Student: The target is the arsenate reductase ArsC from Desulfoferrobacter suflitae: MEKLKILFLCTGNSCRSQMAEGWTRHLKTDLIEPYSAGVEPHGIDPRAVKAMAEVGIDISQHRSKDVSEVEQIDFDYVVTVCDRAHESCPFFPAKTKVMHVGFDDPPRLAAGSSSEEEIMAHYRRVRDEIRTFVEKLPSVLSDE

The starting design is a minibinder of 87 residues: SVEREFDRQLLLFFILMMMGGAVSPFYERVLRRFGMSPREAERIYEWARRNPERFRRIYEKHRRLASRMSLDELLREFVEDVRRAMR

A model of the two together, with the target as the first chain:
Amino acid sequence: MEKLKILFLCTGNSCRSQMAEGWTRHLKTDLIEPYSAGVEPHGIDPRAVKAMAEVGIDISQHRSKDVSEVEQIDFDYVVTVCDRAHESCPFFPAKTKVMHVGFDDPPRLAAGSSSEEEIMAHYRRVRDEIRTFVEKLPSVLSDE
Amino acid sequence: SVEREFDRQLLLFFILMMMGGAVSPFYERVLRRFGMSPREAERIYEWARRNPERFRRIYEKHRRLASRMSLDELLREFVEDVRRAMR
């Protein structure tokens, strides 16, 4: 069976979608071919790299990518992971299903933090929430 | 094929609108292919959300025409039909 192709999207492709790609490649490599991209890419977040490294996942070589760099791929699913995404679209062309699973934005959460440890706590929490979601893939997507 | 490209451009349009219509060269390129301004793209997106069956019928009509047109012609004719339906 061919692997499912899943695109994880957030605005910058710096943190949440990179974490989702990293977790999916780590936990679901036999079932899913994961991708990530953004609509305004601005480089991978070093704190996201650090948070994932703490759990043994190396995303240091990942690049922040514009959706245009992956637009040729026929995805089975597109999962928007940003906290700003609107409701799911009521219609999409034939094959690709799009859904939204919002996660808090670690840089935004950290804007009020006074120490690196407080900052990283936000990254770690979101990292772990994304893991929980990825553990449910792909079955959580197929009901739609 | 032109059908596949039509579907891809629509997918890109909906993704960009769901993400809040971010301003970038890529976003501008997608809207230009449809012949839409950012403001009109927002109006069409909101209309499609409120009128999914009418939007689907226009989409299906134009997808069947894909073997007879270039992608640019198809996208422009599609948007024009959506404009007419919105009036």

How does it sit on the target?

Tutor: These structures and outcomes are all computed, so experiments might show something different. The binder's first helix lays L11, F14, I15, M18 and M19 against a largely hydrophobic target patch that includes L9, V78, T80, F92 and V98. Binder R8 and R29 reach the target's acidic D74 and E71, respectively, while helices 3 and 4 meet the target loop from P90 to P93. Each mutant is compared with the parent sequence, meaning the best design so far.

Student: Binder R29, in helix 2, forms a salt bridge with target E71. Where does R29->K land relative to the parent sequence?

Tutor: On par in the predictions, so the parent stays. The lysine makes no lasting target contact, while binder R49 picks up target E87. The original salt bridge seems dispensable.

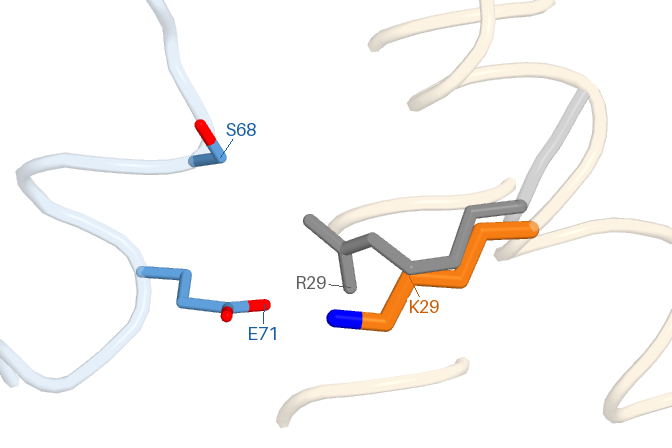
R29->K beside target S68 and E71, with the old side chain gray, the new one orange and target residues blue. Here and below, any dashes link polar atoms that lie close in one sampled model; the description keeps to bonds found in a majority of the models.

Student: Binder L11, in helix 1, rests against target F92 and T96. Is the design a worse binder after L11->D?

Tutor: Yes, it is predicted to bind far worse, and no reliable pose emerges. Burying a carboxylate against an aromatic ring probably costs water contacts that the target cannot replace.

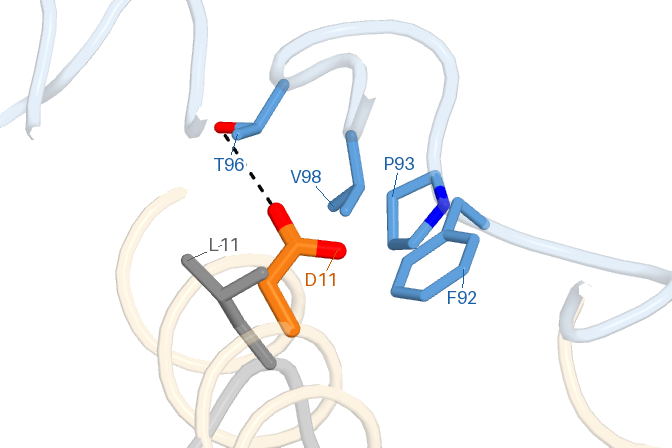
L11->D with target F92, P93, T96 and V98.

Student: On the same helix, L16 touches target V39. Would the L16->D mutant bind better or worse?

Tutor: Far worse, by prediction, again without a dependable pose. A charge may be unwelcome beside valine, and aspartate is also a poor helix former.

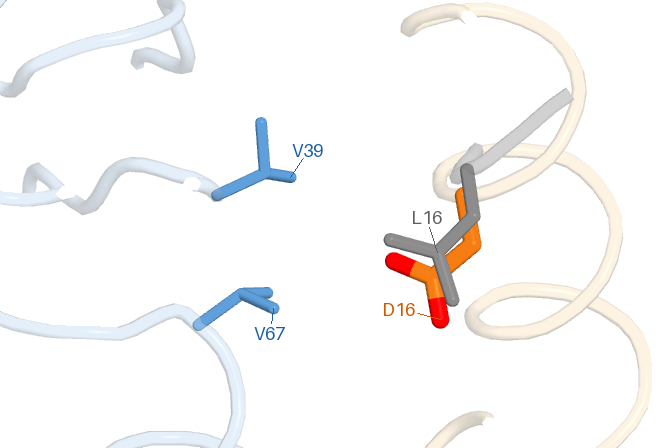
L16->D with target V39 and V67.

Student: Binder R8, also in helix 1, lies against target E71 and Q72, hydrogen-bonds to the E71 backbone and pairs with D74. Does R8->V tighten or loosen the modelled complex?

Tutor: It loosens it, and the placement becomes uncertain. Valine has neither the reach nor the charge to maintain those polar links, which likely explains the loss.

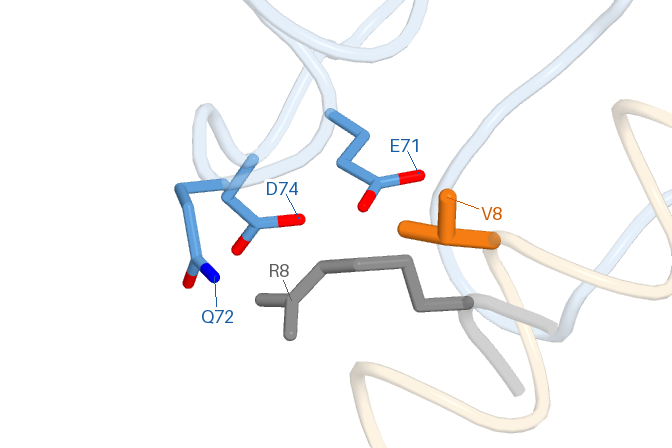
R8->V with target E71, Q72 and D74.

Student: M17, in the binder's first helix, only grazes target H86. Where does M17->L land?

Tutor: Above the parent in the predictions, so it is carried forward. Leucine has no persistent target contact. Elsewhere, binder F26 gains target E71 and R49 gains E87, while R8 stops packing against E71 and L16 leaves V39. These shifts don't clearly explain the gain; leucine may simply steady the binder's fold.

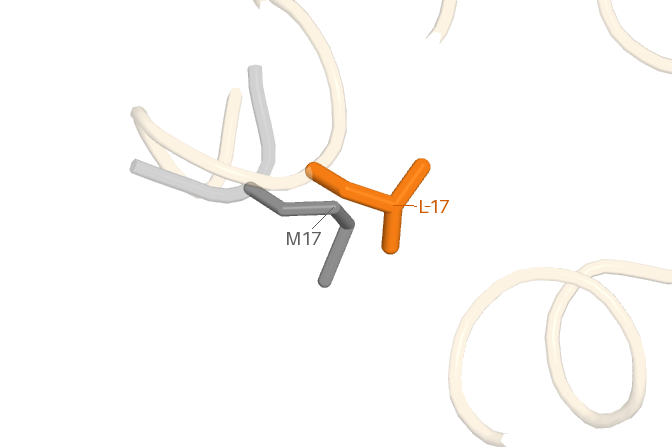
M17->L, with no target residue near enough to draw.

Student: Binder F14, in helix 1, now touches target C89 and F92. Does F14->Y make it a worse binder?

Tutor: No, it is predicted to bind better, and the tyrosine joins the parent sequence. It contacts target F91, F92 and V98, although binder A22, F26 and R49 lose contacts with E40, E71 and E87, respectively. Tyrosine plausibly preserves aromatic packing while offering a hydroxyl to the nearby target loop.

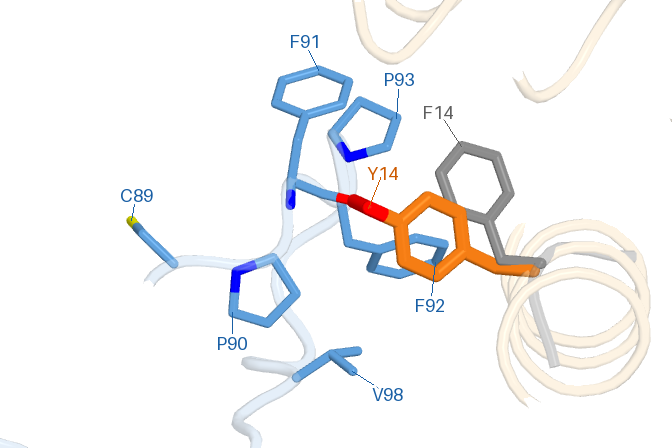
F14->Y with target C89, P90, F91, F92, P93 and V98.

Student: G20, in the binder loop after helix 1, just brushes target R84. Would G20->I bind better or worse?

Tutor: Worse, the model says, so glycine stays. Isoleucine lies against R84 and forms a backbone hydrogen bond with it, but binder Y14 loses target F91. A branched residue may strain a turn that suits glycine, outweighing the added contact.

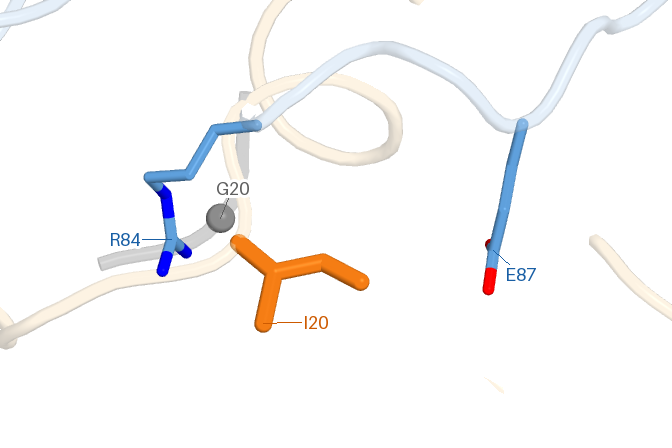
G20->I with target R84 and E87.

Student: Binder Q9, in helix 1, has no regular target partner, and P52, in helix 4, touches target F91. Do Q9->R and P52->R together tighten or loosen the modelled complex?

Tutor: They tighten it, and both are kept. R9 forms a salt bridge with target E71. R52 retains F91 and hydrogen-bonds to the backbone of target C89. Both exploit arginine's long reach to polar partners, but since they arrive together, neither can take the credit alone.

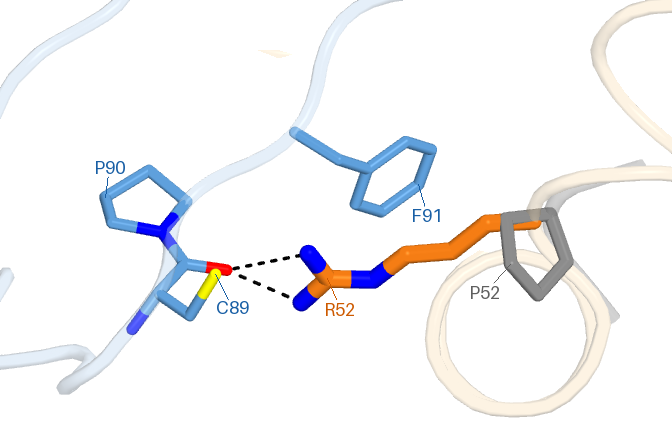
P52->R with target C89, P90 and F91.

Student: Binder M18, in helix 1, sits against target T80 and V98, and R56, in helix 4, against P93. Where does M18->Q with R56->Y land?

Tutor: Far below the parent in the predictions, with no trustworthy pose. Glutamine brings polarity into a greasy patch and tyrosine replaces a flexible chain with a rigid ring. This mutant alone cannot tell us which matters.

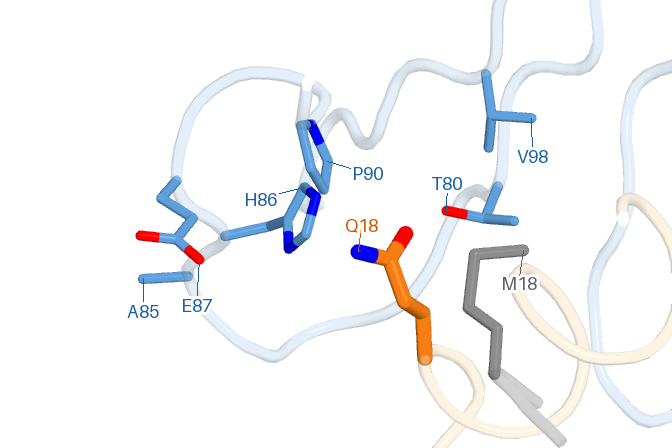
M18->Q with target T80, A85, H86, E87, P90 and V98.

Student: F26, in binder helix 2, touches target S68 and E71, while the loop residue G35 has no stable target contact. Is binding worse after F26->L and G35->R?

Tutor: Yes, predicted binding is worse. L26 touches target D66 and S68, and R35 finds no partner. Binder L12 and L16 gain target V67 and V39, but D7 loses A94 and A22 loses its backbone hydrogen bond to E40. Either the missing ring or a less flexible loop could be responsible.

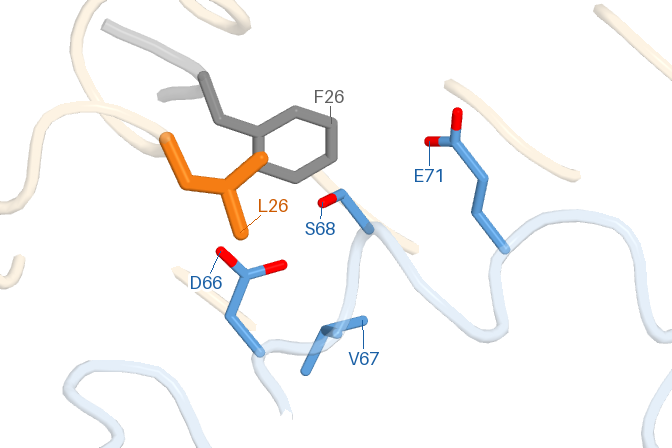
F26->L with target D66, V67, S68 and E71.

Student: M69 sits in a binder loop and has no steady contact with the target. Would M69->L bind better or worse?

Tutor: Far worse in the model, which cannot place it with confidence. Interface contacts don't explain this; methionine may matter to the binder's own packing.

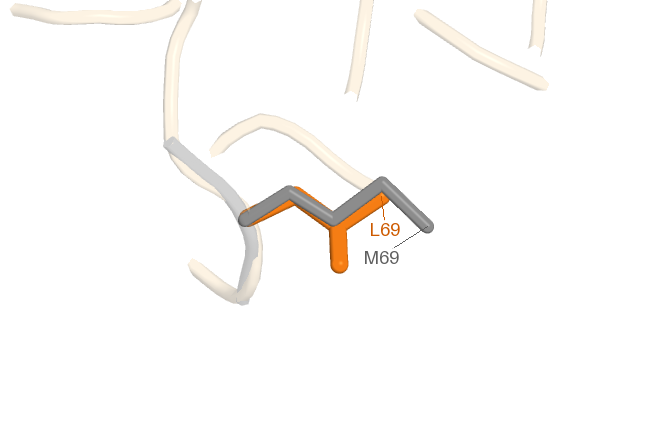
M69->L laid onto the earlier design's pose, with no target residue close enough to draw.

Student: What about M18->Q alone, at the binder position facing target T80 and V98? Does the modelled complex tighten or loosen?

Tutor: It loosens greatly. Glutamine trades those contacts for a hydrogen bond to the backbone of target E87. Binder Y14 and A22 lose hydrogen bonds to target F91 and E40, and A48 loses F91, though L16 gains V39 and R56 gains F91. A new hydrogen bond apparently cannot repay the lost hydrophobic packing.

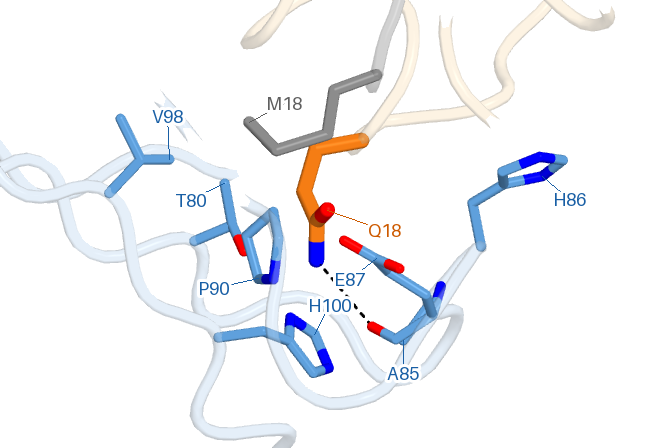
M18->Q with target T80, A85, H86, E87, P90, V98 and H100.

Student: Binder L11 now contacts target V78, F92 and T96. Where does L11->F land?

Tutor: Far below the parent, as computed. The ring keeps V78 and F92 but loses T96. Its binder neighbours shift: L10 moves from target F92 to P93, Y14 gains P93 but loses V98, and R8 loses a hydrogen bond to Q72. With the aspartate result, this suggests a site that needs both leucine's hydrophobicity and its size.

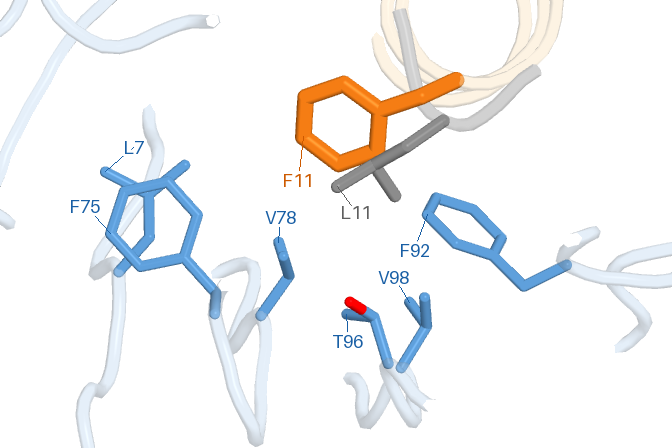
L11->F with target L7, F75, V78, F92, T96 and V98.

Student: And R56->Y alone, where the binder's arginine lies against target P93? Is that a worse binder?

Tutor: Yes, far worse by prediction. Tyrosine touches both F91 and P93, but binder A48 and R49 lose F91. The ring may disturb how helix 3 meets that loop. So each half of the earlier double mutant is damaging by itself.

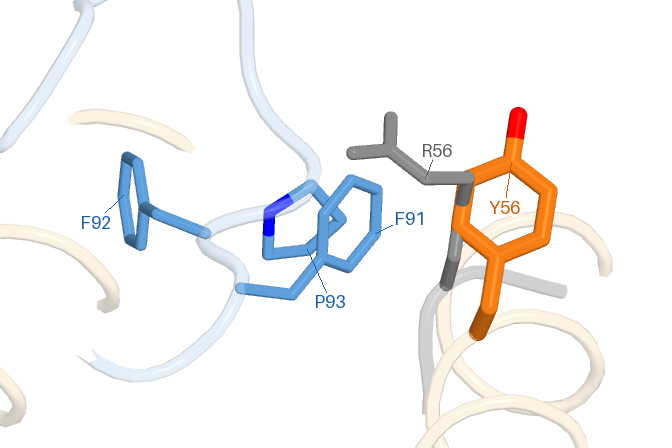
R56->Y with target F91, F92 and P93.

Student: Binder R8 now hydrogen-bonds to target Q72 and pairs with D74, and the loop residue A22 has a backbone hydrogen bond to target E40. Would R8->G with A22->I bind better or worse?

Tutor: Far worse in the predictions, with no convincing pose. Glycine removes arginine's polar links, as valine did, and may weaken the helix. Isoleucine could also crowd the loop, so the blame cannot be divided.

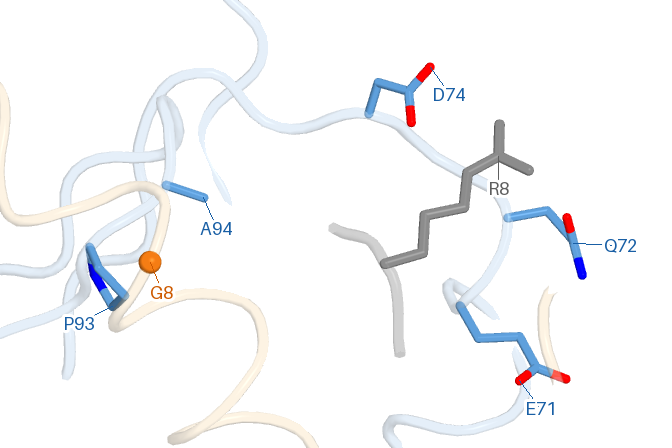
R8->G laid onto the earlier design's pose, with target E71, Q72, D74, P93 and A94.

Student: L12, in binder helix 1, leans on target E71. Does L12->F tighten or loosen the modelled complex?

Tutor: It loosens it sharply. Phenylalanine keeps E71 and adds target V67, while binder I15 and L16 gain V98 and V39. However, the R9 salt bridge to E71 disappears, as do Y14's contact with V98 and A22's hydrogen bond to E40. The larger ring probably nudges the helix out of its preferred position.

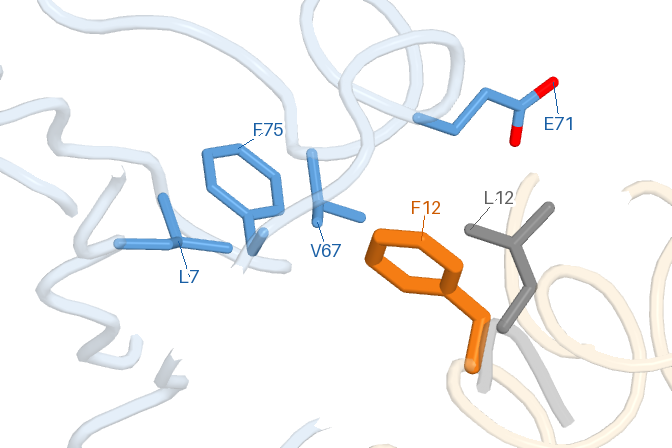
L12->F with target L7, V67, E71 and F75.

Student: Binder R9 pairs with target E71, and the loop residue G21 only skims target V39 and E40. Where does R9->K with G21->S land?

Tutor: Far below the parent in predicted binding. Lysine keeps the salt bridge and serine touches V39, but binder A22 loses its hydrogen bond to E40, and A48 and R49 lose F91, despite a few gains elsewhere. The surviving salt bridge makes the loop change a suspect, though neither mutation is isolated.

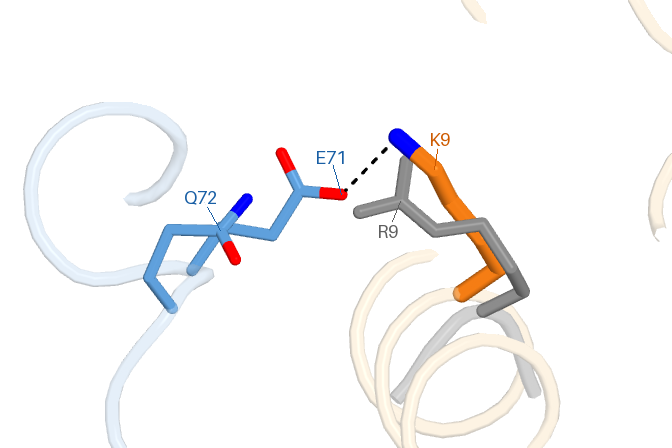
R9->K with target E71 and Q72.

Student: Which design is best overall?

Tutor: The one carrying Q9->R, F14->Y, M17->L and P52->R. It is predicted to bind far better than the start, with a confidently modelled interface in which binder Y14 also hydrogen-bonds to the backbone of target F91.

Its sequence is: SVEREFDRRLLLFYILLMMGGAVSPFYERVLRRFGMSPREAERIYEWARRNRERFRRIYEKHRRLASRMSLDELLREFVEDVRRAMR

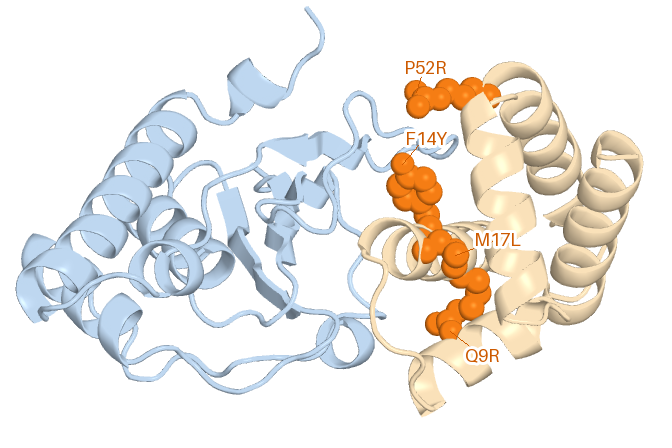
The final complex, with the target pale blue, the binder pale orange and side chains that differ from the start as orange spheres.

Student: So what does this target want from a binder?

Tutor: The predictions favor a helix with closely fitted hydrophobic side chains: leucine at binder position 11 against target V78, F92 and T96, methionine at 18 against T80 and V98, tyrosine at 14 beside F91 and F92, and leucines at 12 and 16. Binder I15 and M19 extend this face, though neither is varied here.

Around that core, they favor arginine at 8 for target Q72 and D74, arginine over tyrosine at 56 beside P93, and, as a pair, arginines at 9 and 52 for E71 and the C89 backbone. Position 29 accepts lysine or arginine. Even without direct contacts, leucine is preferred at 17 and methionine at 69.

They argue against aspartate at 11 or 16, glutamine at 18, phenylalanine at 11 or 12, and isoleucine in place of the loop glycine at 20. Several of those mutations add a contact yet weaken predicted binding, so each side chain has to suit the fit of the whole interface.